A nanobody against a bacterial RelE-family toxin

The starting design is a nanobody (VHH) modelled against the toxin component of a bacterial toxin-antitoxin system, a member of the RelE family.

Target sequence: MNYEVRLTSEAVKTLDRMDSKPEKHTCSRLHELSDDPLDPRLSKPLTDMEGLRSSRVGGWRILYTIDNSANAVIVLAVRPRGQAYRYLG

Starting nanobody sequence: EVQLVESGGGLVQPGGSLRLSCAASGGSSFTYGAGWFRQAPGKEREFVAAIRTYDGKTAYADSVKGRFTISADNSKNTAYLQMNSLKPEDTAVYYCAKQLGRQLFDWGQGTLVTVSS

Computed backbone of the complex, before any changes:
């Protein structure tokens, strides 16, 4: 299981602005998701949005989808927990 | 399983040039970026260069600026380090790693560069 991690420009900006400790944990989680993006210990599907998954890392959550045709994890956003409405509407 | 393989090291005279390659296997690519580090015998590993393929941003250690150039070719899943005007103090084992954010993953086994007359 070997998925390529692709990030939107918004997700990249968020990682660039993160403090070192949460950034380290978030990137370590992204690396784990590249190995198994469906692992229920790492993430859960979002009930409101078909195909969208969320992974919680400390006070942050990673919002992503899986493109199996491209063998990629598409990271749509990395957000503080409790801000889901900004990204999902 | 992703493995990075460095190549292109060898023995070169001072003032010479080498191009190092870092290939990602297993069907993956450098979609975020790659970094090069080096370690001389008895010393700590030190940063050399990094490239972020999302926006083309590069960074270099002061000791190599103007002499080394990092690049990436996503179509070949390969990152390169062009090393010009080599000096004996550049002698080291050179390692590459995938970069995600400020973190490094999937380190290669290294390739030895020796700069000596």
């Amino acid at each position: 299981m070997n998925y390529e991690v692709r990030l939107t420009s918004e997700a990249v900006k968020t990682l660039d602005r993160m403090d070192s400790k949460p950034e380290k944990h978030t990137c370590s989680r992204l690396h784990e998701l590249s190995d198994d993006p469906l692992d229920p210990r790492l993430s859960k599907p979002l009930t409101d949005m078909e195909g969208l998954r969320s992974s919680r890392v400390g006070g942050w959550r990673i919002l992503y989808t899986i493109d199996n045709s491209a063998n990629a994890v598409i990271v749509l956003a990395v957000r503080p927990r409790g801000q889901a409405y900004r990204y999902l509407g | 399983e992703v493995q990075l393989v460095e190549s292109g090291g060898g023995l070169v005279q001072p003032g010479g040039s080498l191009r190092l390659s870092c290939a990602a296997s297993g069907g993956s690519s450098f979609t975020y970026g790659a970094g090069w580090f080096r370690q001389a015998p008895g010393k700590e590993r030190e940063f050399v260069a990094a490239i972020r393929t999302y926006d083309g941003k590069t960074a270099y250690a002061d000791s190599v600026k103007g002499r080394f150039t990092i690049s990436a070719d996503n179509s070949k899943n390969t990152a390169y380090l062009q090393m010009n005007s080599l000096k004996p103090e550049d002698t080291a084992v050179y390692y590459c790693a995938k970069q995600l954010g400020r973190q490094l993953f999937d380190w290669g086994q290294g390739t030895l560069v020796t700069v000596s007359s």

Residues are numbered sequentially along each chain, not by an antibody scheme. The structures and outcomes here all come from computation, and none rests on a measured affinity.

The nanobody sits across a strand and a helical surface of the target. In CDR1, T31 rests against target E4 on the strand. In CDR2, R52 forms a salt bridge with target D16, and Y54 lies against target L7 and V12. CDR3 covers the helical surface, with L100 on target C27 and L30, and F105 on target C27, S28 and H31. Binder R102 pairs with target E23 and hydrogen-bonds to the backbone of target D16 and M18, while binder Q103 hydrogen-bonds to E23 and leans on target K24 and C27.

Each step makes one change to the current lead, which at first is the starting design.

1. Q: What's the predicted binding verdict on R52V, in CDR2? A: Strongly unfavorable. Arginine reaches target D16 and forms a salt bridge, whereas the valine variant has no reliable modelled pose. Valine is short and uncharged, so the loss of that charge pairing is the likely cause. The lead keeps R52.

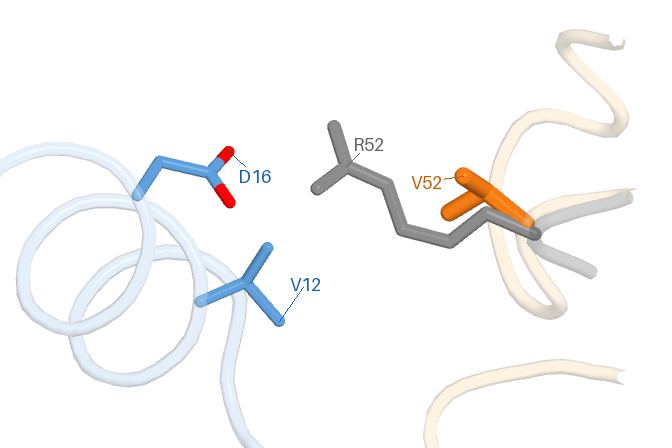
R52V laid onto the earlier design's pose near target V12 and D16, with the old side chain in gray, the new one in orange and target residues in blue. Only one of the repeated predictions is pictured each time, with dashes for its possible hydrogen bonds; the text counts only contacts that most of the models share.

2. Q: Assuming the CDR2 variant Y54F were built, would it be expected to beat the current lead at binding the target? A: Most likely, yes. Tyrosine lies against target L7 and V12, and phenylalanine keeps only the V12 contact. Elsewhere, binder R102 gains a hydrogen bond to the backbone of target L15, and binder L100 loses touch with target C27. A ring without a hydroxyl may suit this nonpolar patch better, though the shifts in CDR3 could also contribute. Y54F is carried forward in the new lead.

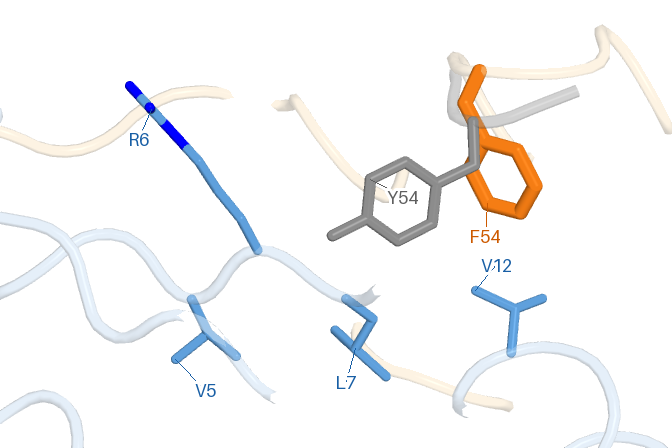
Y54F beside target V5, R6, L7 and V12.

3. Q: Does T31S, in CDR1, reduce the binder's predicted affinity for the target? A: Yes, sharply. In the current lead, threonine both hydrogen-bonds to target E4 and packs against it. With serine, the prediction finds no convincing placement for the nanobody. Serine keeps the hydroxyl but lacks the methyl group, which may supply packing or hold the hydroxyl in position against the strand. T31 stays.

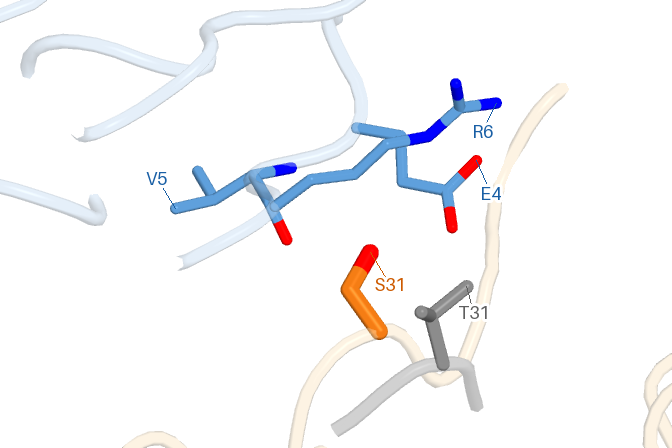
T31S laid onto the earlier design's pose, with target E4, V5 and R6.

4. Q: How does Q99R, in CDR3, fare in predicted binding? A: It makes no real difference. Neither glutamine nor arginine holds a steady contact with the target, so the added charge has no evident partner there. Binder Y32 picks up target L7 and binder L100 picks up target H31, but these contacts bring no clear benefit. The lead is unchanged.

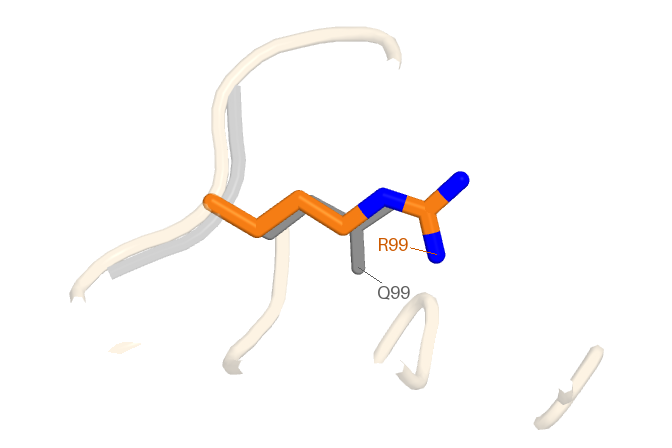
Q99R, with no target residue close enough to be drawn.

5. Q: If the CDR3 variant L100T were made, would it be expected to outbind the current lead? A: Probably not; it would fall far short. Leucine packs against target L30, a natural pairing of hydrophobic side chains, while the threonine variant settles into no dependable pose. Being shorter and more polar, threonine probably cannot fill the same space. L100 is retained.

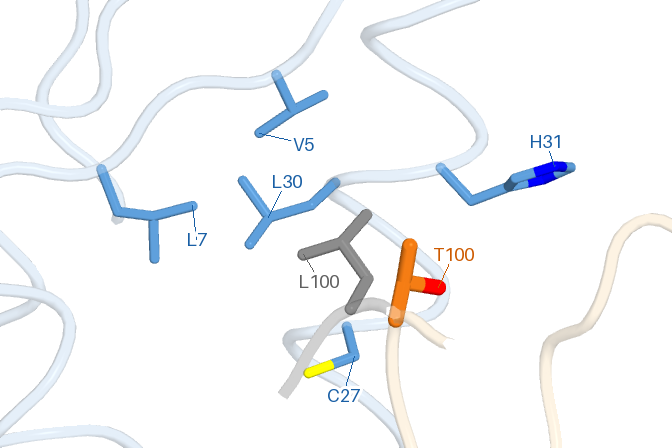
L100T laid onto the earlier design's pose, among target V5, L7, C27, L30 and H31.

6. Q: Does R102Y, in CDR3, lower the predicted affinity? A: Yes, by a large margin. Arginine forms a salt bridge with target E23, packs against it and hydrogen-bonds to the backbone of target L15 and M18. Its own backbone also bonds to E23. The tyrosine variant yields no trustworthy pose. A neutral ring presumably cannot replace a flexible, positively charged side chain that donates hydrogen bonds in several directions. R102 stays.

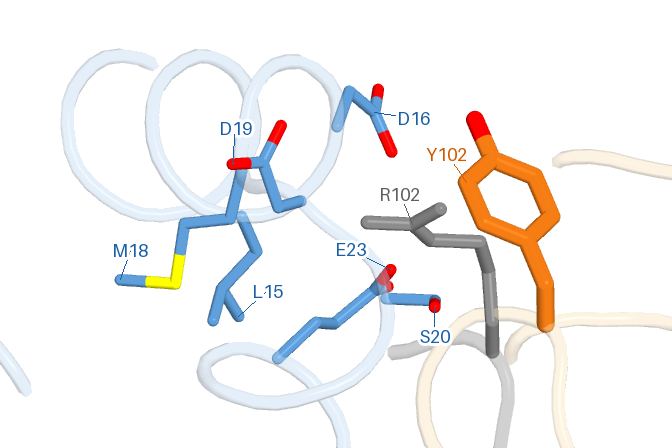
R102Y with target L15, D16, M18, D19, S20 and E23.

7. Q: What's the computed binding verdict on F105Y, in CDR3? A: Unfavorable, with weaker binding predicted. Phenylalanine lies across target C27, S28 and H31. Tyrosine keeps C27 and H31 and trades the packing on S28 for a hydrogen bond to its backbone, while binder L100 regains target C27. The new bond may not repay the cost of bringing a polar group onto a surface that suits a plain ring. The lead keeps F105.

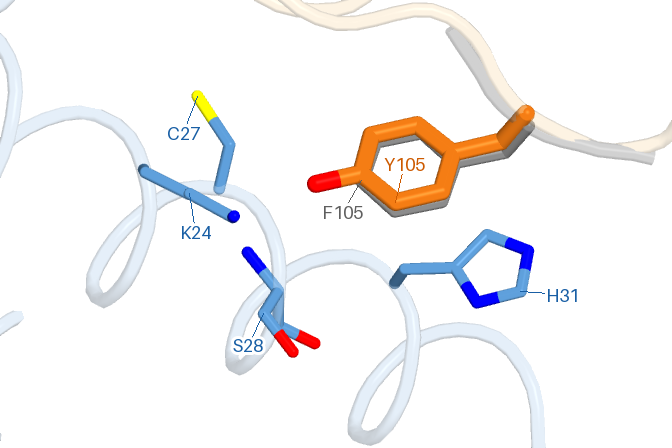
F105Y beside target K24, C27, S28 and H31.

8. Q: Would F105I, at the same CDR3 position, be expected to bind better than the current lead? A: Probably not; it would trail far behind. Where phenylalanine covers target C27, S28 and H31, isoleucine leaves the complex without a credible modelled arrangement. Both are hydrophobic, which suggests that this stretch of helix also needs the breadth and flatness of a ring. The change is dropped.

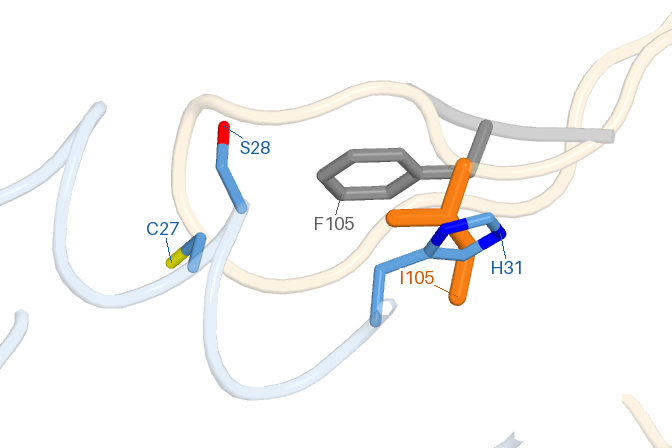
F105I laid onto the earlier design's pose, with target C27, S28 and H31.

9. Q: Does L104F, in CDR3, reduce the binder's predicted affinity? A: No, it raises it. Neither leucine nor phenylalanine makes steady contact with the target. Binder Y32 gains packing on target L7, but that also happens in step 4 without a benefit, so the contacts do not fully explain the result. The larger ring might steady CDR3 from within the nanobody. The current lead becomes Y54F/L104F.

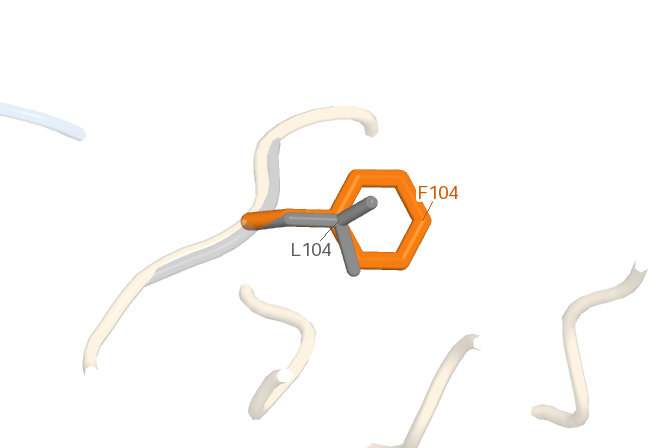
L104F, with no target residue near enough to be drawn.

10. Q: What do the predictions say about binding with Q103W, in CDR3? A: It is much weaker. Like glutamine, tryptophan hydrogen-bonds to target E23 and rests on target K24 and C27, and it adds packing on E23. Binder L100 gains target C27, but binder R102 loses its hydrogen bond to the backbone of target L15. The bulky ring may disturb the neighboring arginine, although the contacts hardly account for so large a drop. Q103 stays.

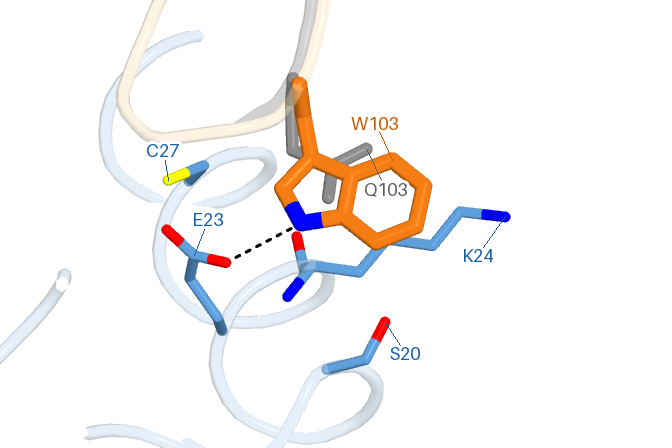
Q103W among target S20, E23, K24 and C27.

11. Q: Assuming the CDR3 variant G101K were built, would it be expected to beat the current lead? A: Very unlikely; it would fall well short. Glycine only grazes target L15, E23 and C27, and with lysine no reliable pose emerges. Although E23 offers a negative charge nearby, the loop probably runs too close to the target to admit a long side chain, or depends on glycine's backbone flexibility. G101 is kept.

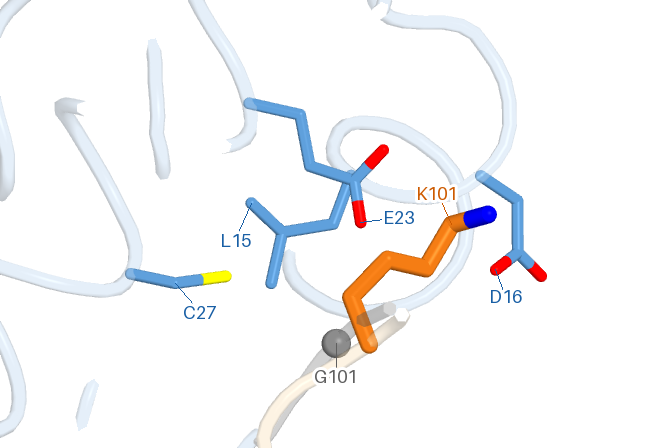
G101K with target L15, D16, E23 and C27.

12. Q: Does F105H, in CDR3, weaken predicted binding? A: Yes, greatly. Of the target residues that phenylalanine covers, histidine keeps H31 but lets go of C27 and S28. Binder Y32 also loses target L7. Histidine offers a flat ring, but a smaller and more polar one. Together with the tyrosine and isoleucine results, this suggests that the site prefers a side chain that is broad, flat and nonpolar all at once. F105 remains.

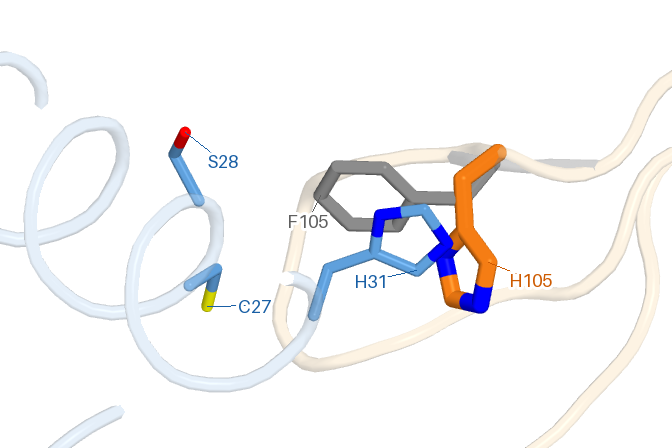
F105H beside target C27, S28 and H31.

13. Q: What's the predicted binding verdict on G101A, in CDR3? A: Unfavorable, though less so than for lysine. Alanine turns glycine's glancing approach into packing on target L15 and E23. Binder L100 also gains target C27, and binder Q103 gains packing on E23. Extra contacts evidently need not mean a better fit, as even a methyl group may crowd this spot or strain the loop. The lead keeps its glycine.

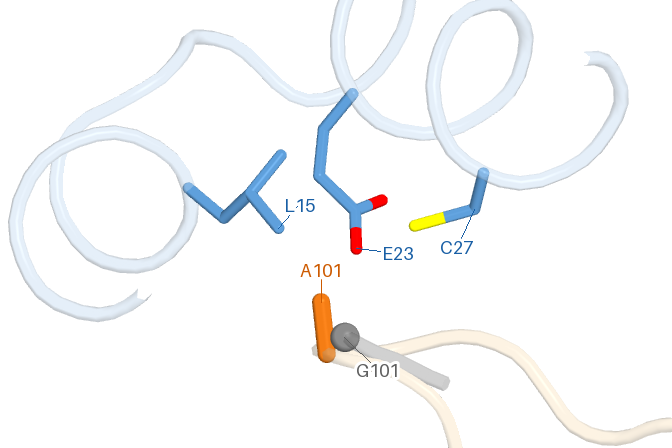
G101A with target L15, E23 and C27.

14. Q: If the nanobody carried S28N in CDR1, would it be expected to outbind the current lead? A: Probably not; they'd be about even. The binder's serine has no steady target contact. Asparagine reaches far enough to rest on target E4, but neighboring binder S29 loses its hydrogen bond to that residue. The gain and the loss may simply cancel. The change is not carried forward.

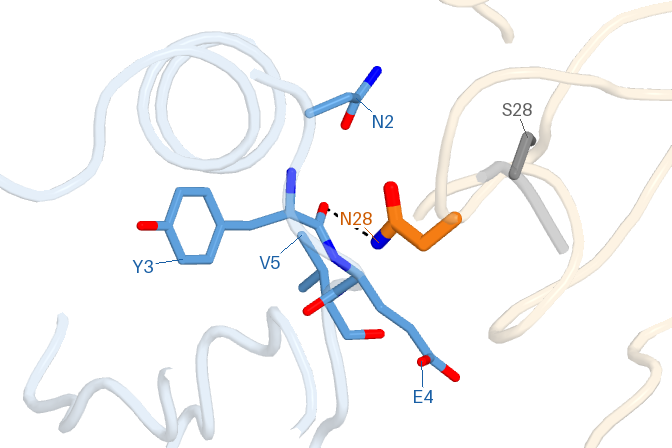
Binder S28N near target N2, Y3, E4 and V5.

15. Q: Does R102F, in CDR3, reduce the predicted affinity? A: Yes, it does. Phenylalanine packs on target D16 and E23, and its backbone still hydrogen-bonds to E23. The salt bridge and the bonds to the backbone of target L15 and M18 are gone, and binder Y32 loses target L7. Both rings tried here fall short, which points to a need for arginine's charge and hydrogen-bond donors. The contacts leave it unclear why tyrosine suffers more. R102 stays.

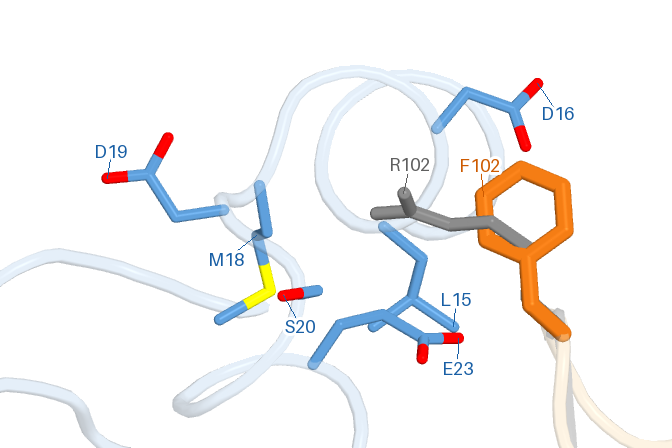
R102F with target L15, D16, M18, D19, S20 and E23.

16. Q: How does predicted binding respond to F54S, in CDR2? A: It weakens. Phenylalanine rests on target V12, whereas the small, polar serine makes no lasting contact with the target. Since phenylalanine also does better than tyrosine, the position seems to favor nonpolar bulk against this valine. F54 is retained.

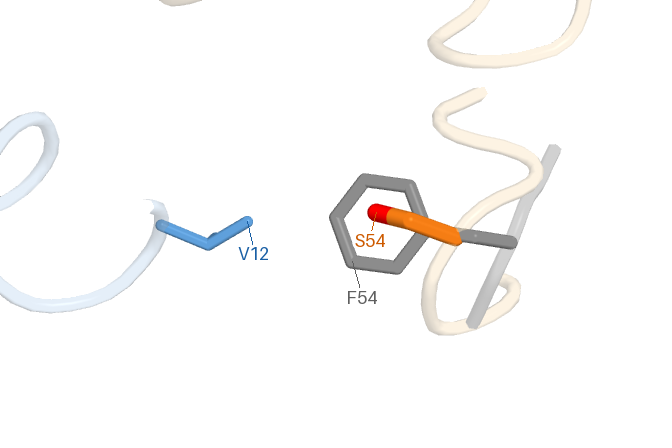
F54S beside target V12.

17. Q: Assuming the CDR1 variant S29N were built, would it be expected to beat the current lead? A: Probably not; the two would be roughly level. Serine hydrogen-bonds to target E4, while asparagine packs against it instead, and binder T31 loses a hydrogen bond to the backbone of target V5. This part of the interface appears to tolerate some rearrangement of its polar contacts. The lead keeps S29.

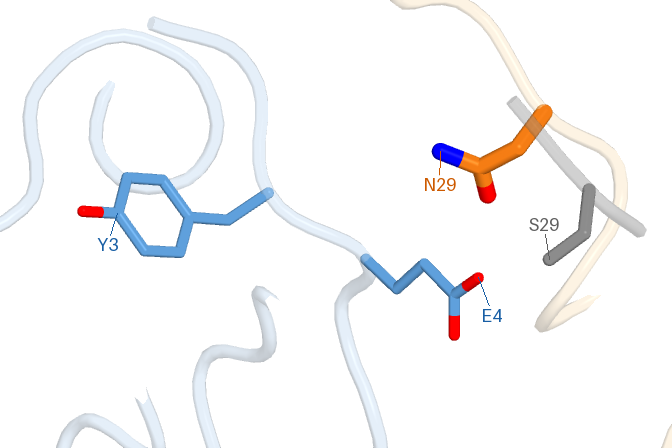
S29N near target Y3 and E4.

The best design overall is Y54F/L104F. It is predicted to bind far better than the starting design, and its interface is modelled with confidence.

Final nanobody sequence: EVQLVESGGGLVQPGGSLRLSCAASGGSSFTYGAGWFRQAPGKEREFVAAIRTFDGKTAYADSVKGRFTISADNSKNTAYLQMNSLKPEDTAVYYCAKQLGRQFFDWGQGTLVTVSS

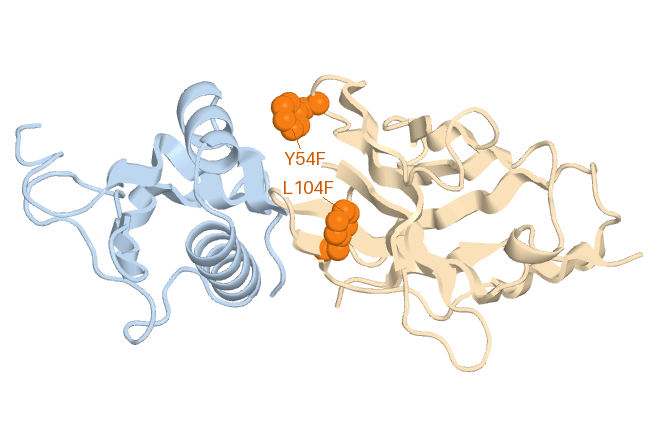
The whole final complex, with the target in pale blue, the binder in pale orange and the side chains changed by Y54F/L104F as orange spheres.

The predictions favor a binder whose CDR3 fits closely against the target's helical surface. They favor arginine at binder position 102, to pair with target E23 and bond to the backbone of target L15 and M18. Beside it, they prefer glycine at 101 and a slim, polar glutamine at 103. Leucine at 100 supplies hydrophobic packing on target V5, L30 and H31, and phenylalanine at 105 covers target C27, S28 and H31. Phenylalanine is also preferred to leucine at 104, apparently for an indirect reason.

In CDR2, the predictions favor arginine at 52 opposite target D16 and a nonpolar ring at 54 against target V12. In CDR1, they favor threonine at 31, which packs on target E4 and bonds to the backbone of target V5. The final model also places binder Y32 on target L7, binder V2 on target N2 and binder D106 in a hydrogen bond with target H31, but no step changes these residues. Binder positions 28, 29 and 99 accept the changes tried with little effect.

The predictions argue against giving up the arginine at 52 or 102, trimming T31, adding a side chain at 101, placing a bulky ring at 103, or making positions 54, 100 or 105 smaller or more polar. On this target, added contacts alone are a poor guide to predicted binding.